# Designing a minibinder against a sigma factor protein

The target was an RNA polymerase sigma factor 70 region 4 type 2 domain-containing protein from the Patescibacteria group, or possibly one domain of it.

Target sequence: MQNTLRDKLLLYRVKSRKDPEAFGKIYDVYASRIYRFLYFKVPSVEEAQDLTSDTFLRLWQYLQEGKPVKNLGALTYQIARNLAIDYYRSRAERTQPPAEESLENLADSRGLRAIESHLEVGAILQALQLLKDEYREAIILRYVDELSPAEIATVLGKSRGNVRVIVHRAVEALRMVLKEKG

Starting binder, 91 residues: MKRFIKKLLKVLKKEIKKKDDPVVQSAEKKLERILRNNPDGSVSGWREVMVILIQLSIALRESGEFSVLQKIARAFPGENGKEELKKILKI

Here is the predicted structure of the unmutated complex.
């Protein structure tokens, strides 16, 4: 999936005219989704918020460097994912996500209901926390944030074929967990 | 974020040579308003601060106030954020 018309217009304003208000609009489009993605990767709300702001500072820098942008959304997720990896390297600590207090604040996701339409979204989200990071990440990208396999491939640095396999396995793992809880 | 906004305001008020710059004056007013409203670190709270930082970086770089930009970068919370802000400011 290539850039939407909106993204193309915003990219032109940011890259060619260094327009901070256009960048604010890019932030409006992606920031809540980036926060949600990071929330599942780091130990606290504060760290997810900080890495979200870091993501957009890095995105601004990237856009000023003049490099082509094939897909703004995928680039933004790739930056966020890389910062989360660096977060753990710099801490030299492997840590679990915090006890979930605010999953219900992360929204009633219509994409997750497509996996199991007969279950409450909350039950699906609880089961999602039991999956390994690779599978949880794939489900969030595909069904919560509705990225295409091509976009996910860019985010993960994998082939589209590998992404299709990972997503399939992630859904099967989630269904197994949901069957065991149900 | 509240602590960062306080540090940013101190730098803008004490260190800038071109205090009459409309971008700087607008940024100070907006930051003071945000501070009065007891800001948090939420996505929505950071939105306006992010735009202000970008506007300031453009204006301060254009006016040659690179030492101020360095002080702004040092005030930013988190090590990853400091490094990205330094790259944006080219310092």
């Amino acid at each position: 999936m290539q850039n939407t018309l909106r993204d193309k217009l915003l990219l032109y304003r940011v890259k060619s005219r260094k327009d901070p208000e256009a960048f604010g609009k890019i932030y409006d489009v992606y920031a809540s989704r980036i926060y949600r993605f990071l929330y599942f990767k780091v130990p606290s709300v504060e760290e997810a918020q900080d890495l979200t702001s870091d993501t957009f500072l890095r995105l601004w820098q990237y856009l000023q460097e003049g490099k082509p942008v094939k897909n703004l959304g995928a680039l933004t997720y790739q930056i966020a994912r890389n910062l989360a990896i660096d977060y753990y390297r710099s801490r030299a600590e492997r840590t679990q996500p915090p006890a979930e207090e605010s999953l219900e604040n992360l929204a009633d996701s219509r994409g997750l209901r497509a996996i199991e339409s007969h279950l409450e979204v909350g039950a699906i989200l609880q089961a999602l926390q039991l999956l390994k990071d690779e599978y949880r990440e794939a489900i969030i990208l595909r069904y919560v944030d509705e990225l295409s396999p091509a976009e996910i491939a860019t985010v993960l640095g994998k082939s589209r074929g590998n992404v299709r396999v990972i997503v399939h396995r992630a859904v099967e793992a989630l269904r197994m967990v949901l069957k065991e809880k149900g | 974020m509240k602590r960062f906004i306080k540090k940013l305001l101190k730098v803008l008020k004490k260190e800038i040579k071109k205090k009459d710059d409309p971008v700087v004056q607008s940024a100070e007013k907006k930051l003071e308003r945000i501070l009065r409203n007891n800001p948090d670190g939420s996505v929505s709270g950071w939105r306006e601060v992010m735009v202000i930082l970008i506007q300031l970086s453009i204006a301060l770089r254009e006016s040659g106030e690179f030492s101020v930009l360095q002080k702004i970068a040092r005030a930013f919370p988190g090590e990853n954020g400091k490094e990205e802000l330094k790259k944006i400011l080219k310092i």

The site was mostly helical. It combined the target's nonpolar and aromatic residues P20, F23, Y27, Y35, F56, L57 and W60 with the charged E21, D28, D54 and R58. The binder approached it mainly through helix 3, with further contacts from helix 5.

Every structure, contact and outcome here reflects a prediction of the interface, not a laboratory measurement.

## Round 1: I54Q, G81A and K87F

These substitutions left the prediction about level, so the starting binder remained the working design. The pose shifted: Q54 lost the target's W60 but hydrogen-bonded to its V14 backbone, and F87 lay against target Q78 and N82. A81 made no lasting contact, while binder V43 lost target Y27 and A31. Gains and losses may have cancelled.

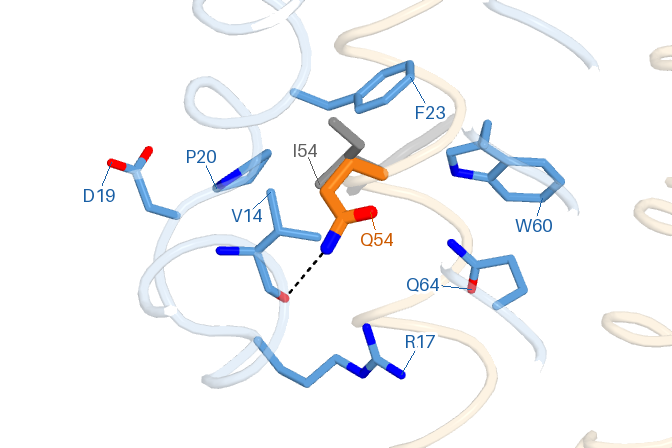
I54Q near target V14, P20, F23 and W60, with the old binder overlaid on the new pose (old side chain gray, new orange, target residues blue). Throughout, dashed lines are the polar contacts of just the one model drawn; the text goes by what most predictions agree on, which may be fewer bonds.

## Round 2: V43A, V51A and E84I

This trio came out far behind in the prediction, with no reliable placement of the binder. In helix 3, V43 had rested on target Y27, A31 and Y35, and V51 on target P20. Alanine offered less packing surface, and isoleucine could not keep the salt bridge from E84 to target R58. Any of these losses could have mattered.

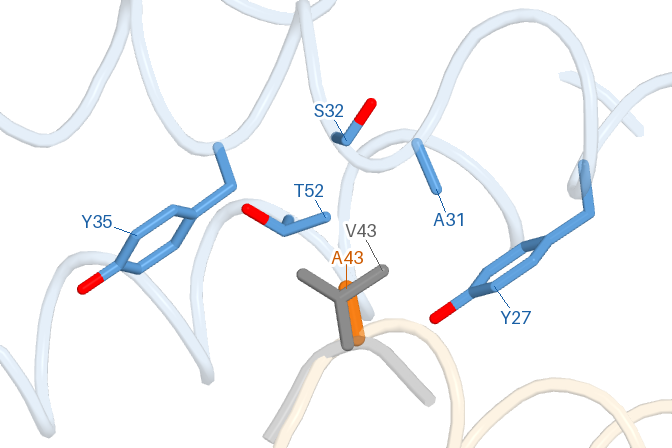
V43A beside target Y27, A31 and Y35.

## Round 3: S42D, I54P and I88F

The variant was far inferior by the score, and its pose was uncertain. Binder S42 had only grazed target Q49, whereas I54 had packed against target P20, F23 and W60, and I88 against target Q61. A helix-distorting proline within helix 3 was a plausible cause, though it was not tested alone.

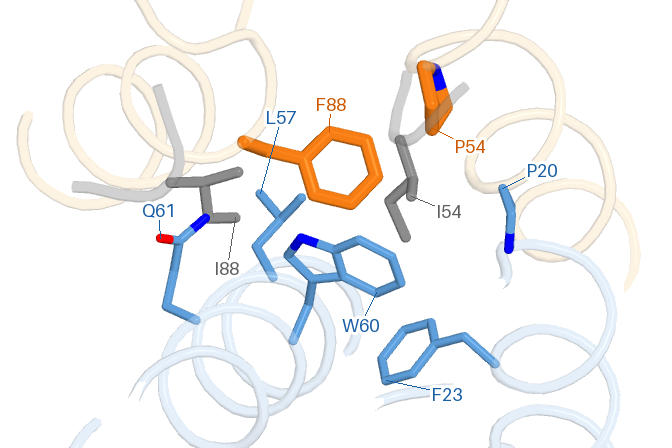
I88F and I54P with target P20, F23, W60 and Q61.

## Round 4: L9I and K71N

This pair was predicted to diminish binding sharply, and no dependable pose emerged. Neither binder residue, in helices 1 and 4 respectively, had touched the target consistently, so the contacts did not explain the result.

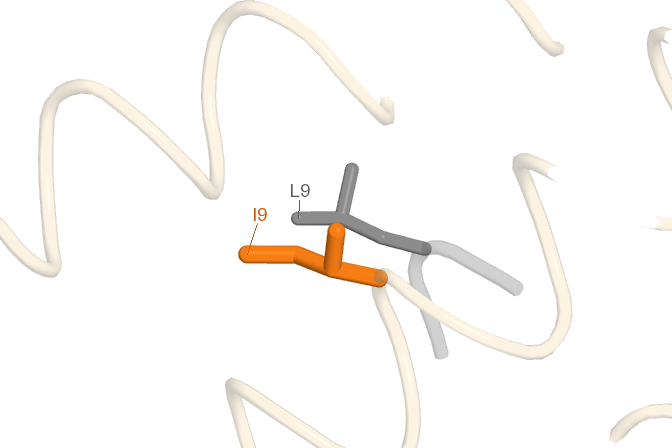
L9I, with no target residue close enough to draw.

## Round 5: W46L and V51L

The two leucines came out far behind in the prediction, without a convincing complex. Binder W46 had lain against target S53, and V51 against target P20. Losing the broad tryptophan ring or crowding the proline might have spoiled the fit of helix 3.

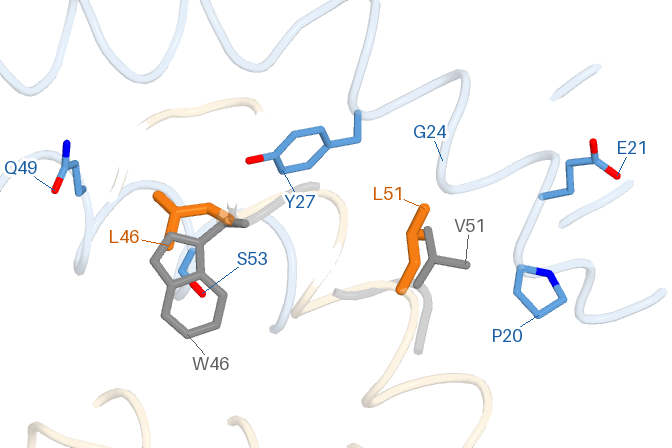
W46L and V51L near target S53 and P20.

## Round 6: E84K

E84K was predicted to boost binding and entered the working design. In helix 5, glutamate had formed a salt bridge with target R58; lysine formed one with target D54 instead. Binder F76 lost its contact with target L57. Both charges had found a partner, which suggested that the pairing with D54 better suited the position of this helix.

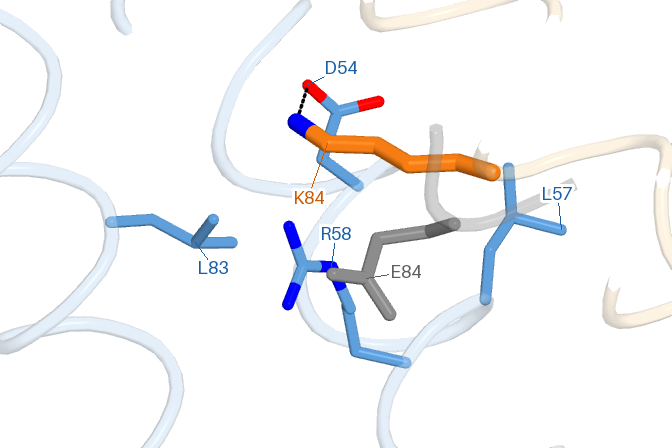
E84K between target D54 and R58.

## Round 7: R47K

R47K alone was far inferior by the score and left the pose unresolved. This helix 3 arginine had formed salt bridges with target E21 and D28, hydrogen-bonded to the target's G24 backbone and packed against its Y27. Lysine kept the charge, so the loss pointed to arginine's reach and its flat guanidinium group, which can donate several hydrogen bonds at once.

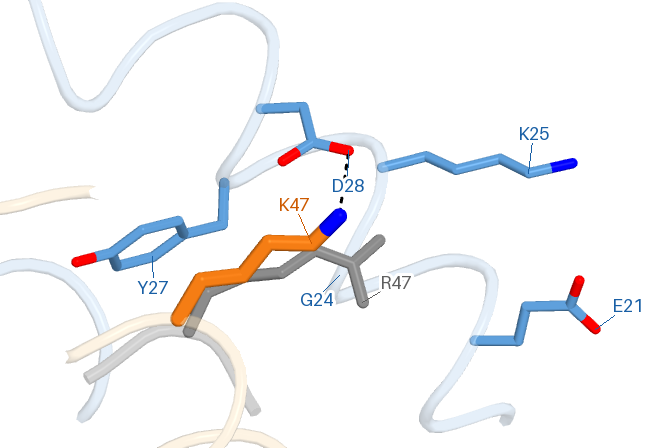
R47K among target E21, G24, Y27 and D28.

## Round 8: V43E and K84L

Together these were predicted to diminish binding greatly, with no trustworthy pose. V43E brought a charge to the nonpolar patch of target Y27, A31 and Y35, while K84L removed the partner of target D54. Either could have been costly.

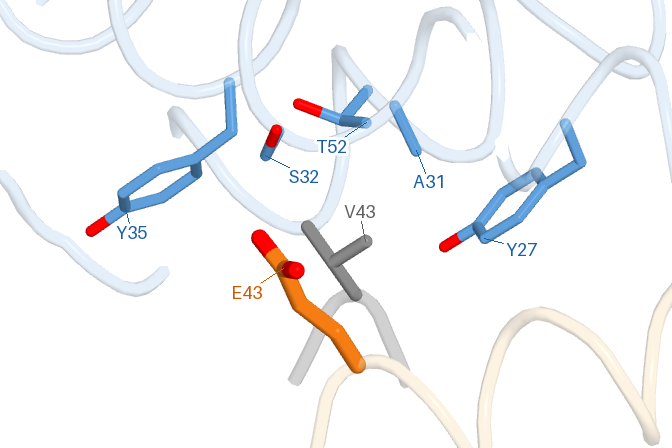
V43E facing target Y27, A31 and Y35.

## Round 9: M50Q and V51A

This pair fell far behind in the prediction and could not be placed reliably. Binder M50 had packed against target Y27, S53, F56 and L57, a largely hydrophobic surface that probably suited a polar amide poorly. V51A also shortened the side chain facing target P20.

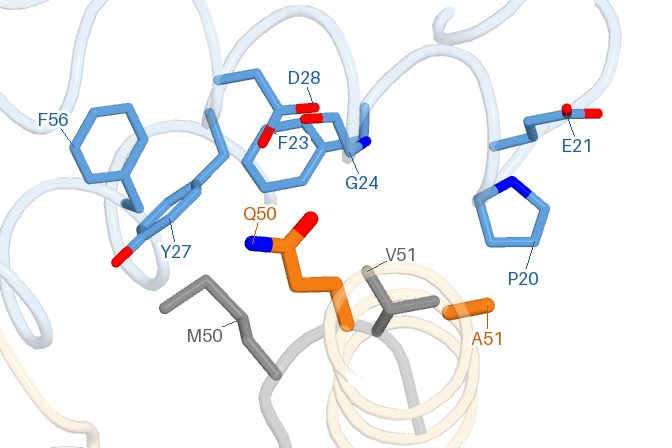
M50Q and V51A near target P20, Y27 and F56.

## Round 10: R47H and I88E

The variant was much inferior by the score, with no settled pose. Histidine, shorter and mostly uncharged, was unlikely to reproduce the salt bridges from binder R47 to target E21 and D28. I88E also put a charge where isoleucine had been resting on target L57 and W60.

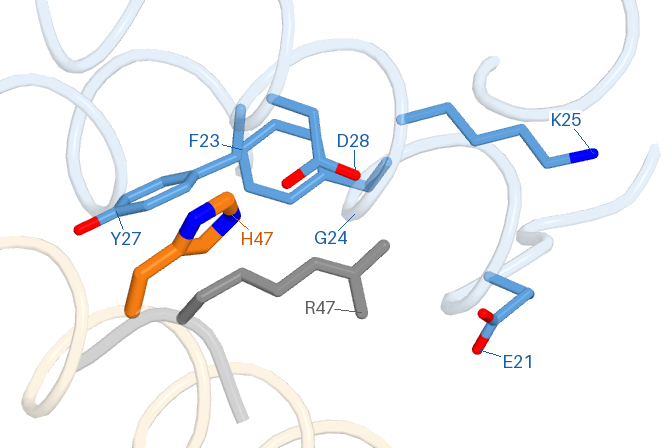
R47H near target E21, G24 and D28, with the variant overlaid on the earlier pose.

## Round 11: V43S and I58Q

These polar substitutions were predicted to diminish binding steeply, and the binder's placement became uncertain. Serine offered little nonpolar surface to target Y27, A31 and Y35. Binder I58 had only brushed target K18 and P20, but its share of the loss was unknown.

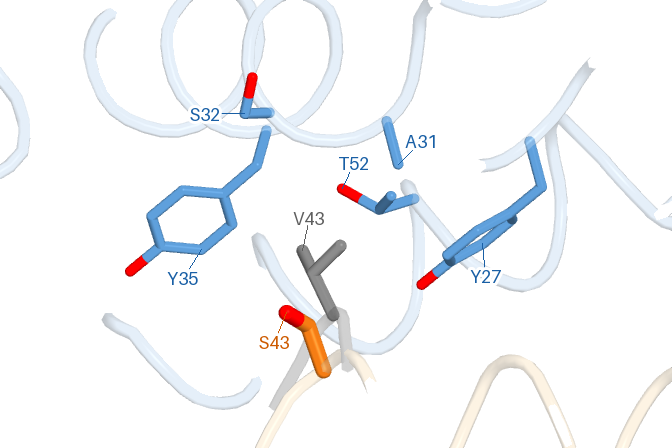
V43S next to target Y27, A31 and Y35.

## Round 12: V43T and Q55V

The pair came out far behind in the prediction, again lacking a credible pose. Threonine kept valine's shape but presented a hydroxyl to the patch around target Y27 and Y35. Q55V replaced a residue touching target P20 with one less suited to a helix. Their effects could not be separated.

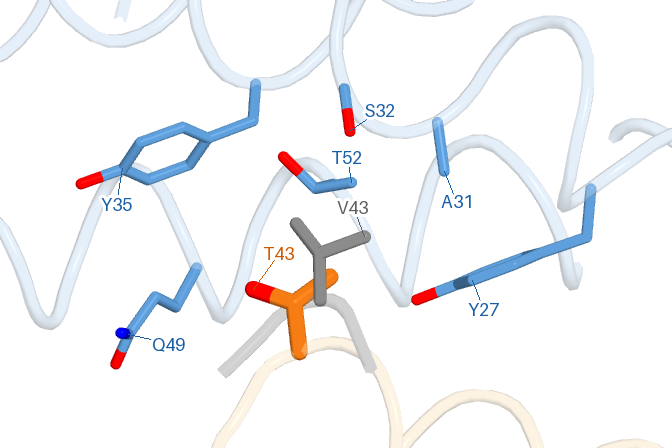
V43T near target Y27, A31 and Y35, with the variant overlaid on the earlier pose.

## Round 13: V43L and M50L

This variant was superior by the score, and both substitutions joined the working design. L43 kept the backbone hydrogen bond to target Y27 and packed against target S32 and Y35. L50 retained target Y27 and L57 but lost S53 and F56. Elsewhere, the binder's G41 backbone hydrogen-bonded to target Q49, and its F76 regained target L57. The leucines may have seated helix 3 better while keeping both positions nonpolar, though neither could be credited alone.

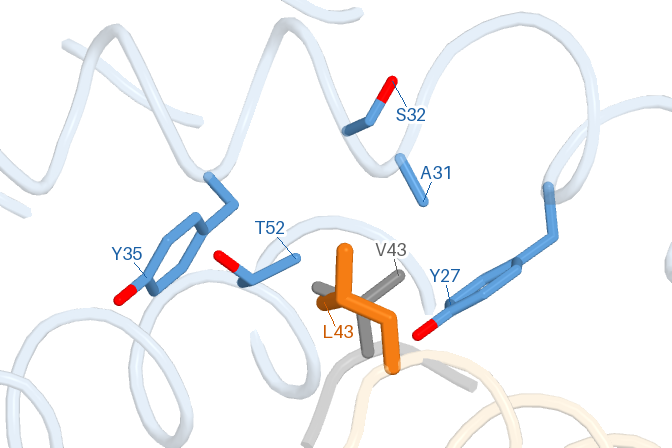
V43L against target Y27, S32 and Y35.

## Round 14: G41R and L85T

The pair was predicted to diminish binding substantially. Binder R41 lost the backbone hydrogen bond to target Q49, and T85 lost leucine's faint contact with target L57. Extra packing of binder R47 against target D28 did not compensate. The loop may have needed glycine's flexibility, or helix 5 its leucine.

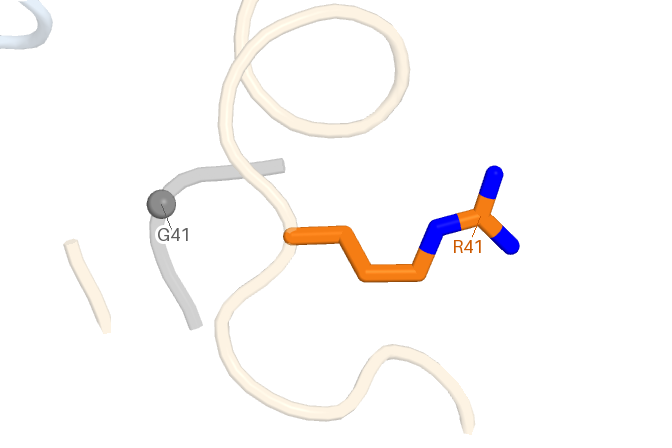
G41R, with the old binder overlaid on the new pose and no target residue close enough to draw.

## Round 15: I54F, Q55H and K87I

This trio came out ahead in the prediction and was carried into the working design. F54 kept target P20, F23 and W60 and also reached L57. H55 stayed on target P20 and added a hydrogen bond to E21. I87 packed against target L57, R58 and Q61, where lysine had scarcely met Q61. Binder I58 also settled onto target P20 and W60. Fuller coverage of the hydrophobic surface probably contributed.

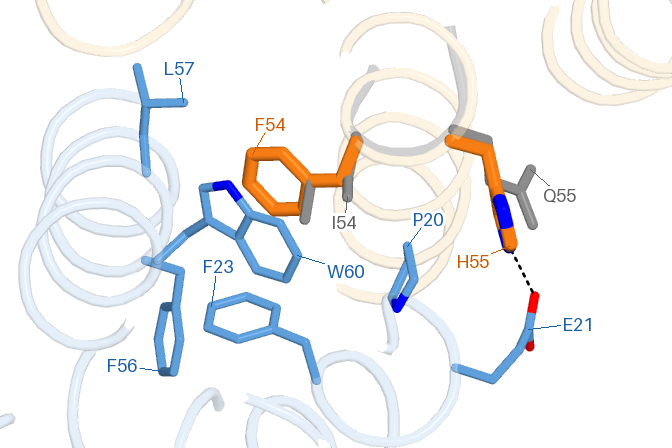
I54F and Q55H with target P20, E21, F23, L57 and W60.

## Round 16: L50M and F54I

Restoring these two starting residues was inferior by the score, so the working design stood. M50 regained target F56, but I54 lost target L57, and binder I58 lost target P20 and W60. This supported a role for the aromatic ring at position 54, although the simultaneous change at 50 prevented firm attribution.

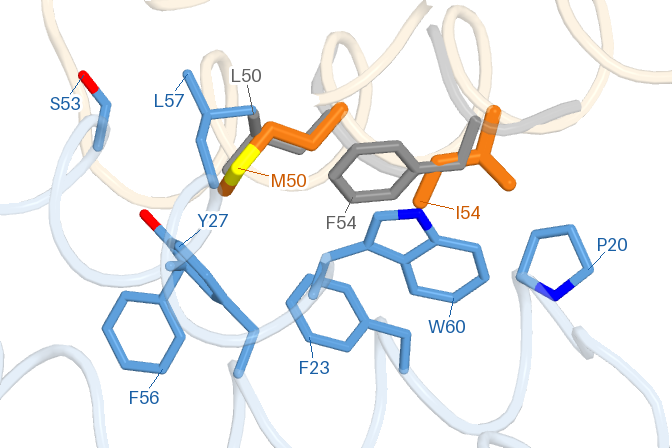
F54I and L50M near target F23, F56, L57 and W60.

## Round 17: I88L

I88L left predicted binding essentially unchanged and was not kept. Both isomers only skimmed target L57, consistent with a peripheral position, and a new contact between binder K84 and that leucine brought no clear benefit.

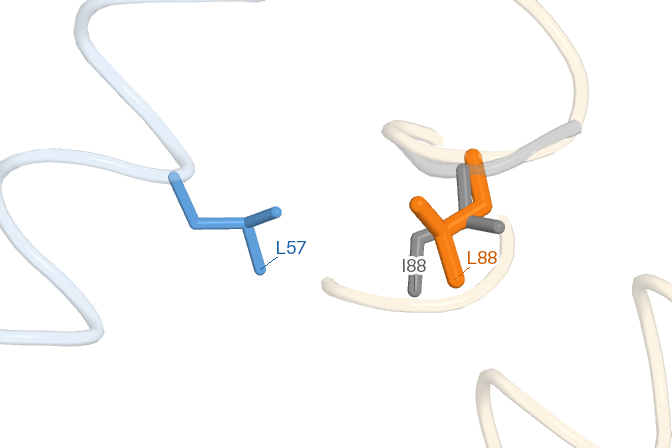
I88L beside target L57.

## The final design

The best design came from round 15 and carried V43L, M50L, I54F, Q55H, E84K and K87I. It was far superior to the starting binder by the score, with a confidently modelled interface.

Final sequence: MKRFIKKLLKVLKKEIKKKDDPVVQSAEKKLERILRNNPDGSLSGWREVLVILFHLSIALRESGEFSVLQKIARAFPGENGKEKLKIILKI

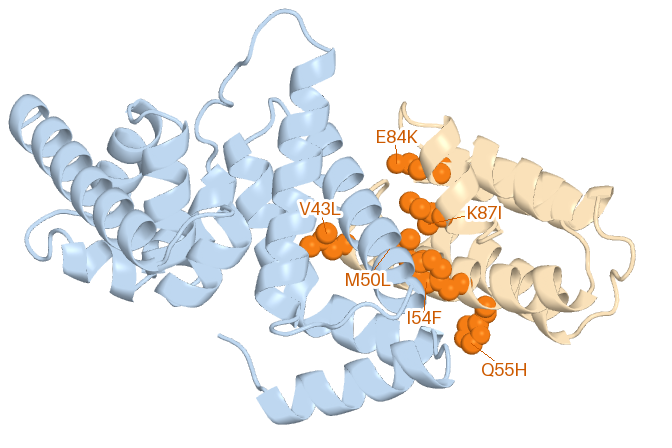
The final complex, with the target pale blue, the binder pale orange and side chains that differ from the start as orange spheres.

## What the target wants from a binder

The predictions favored a nonpolar face on binder helix 3: leucine at 43 against target S32 and Y35, leucine at 50 against target Y27, and phenylalanine at 54 among target P20, F23, L57 and W60. Binder W46, V51 and I58 extended that face, and I87 added packing from helix 5.

They also favored particular polar partners: arginine at binder position 47 for target D28 and the G24 backbone, and lysine at 84 for target D54. Only these two preferences rested on single substitutions. Binder H55 and the G41 backbone supplied hydrogen bonds to target E21 and Q49.

The clearest thing to avoid was replacing binder R47, even with lysine. Small or polar residues at 43, glutamine at 50, proline at 54 and changes at 41, 46 or 51 also accompanied large predicted losses, though always alongside other substitutions.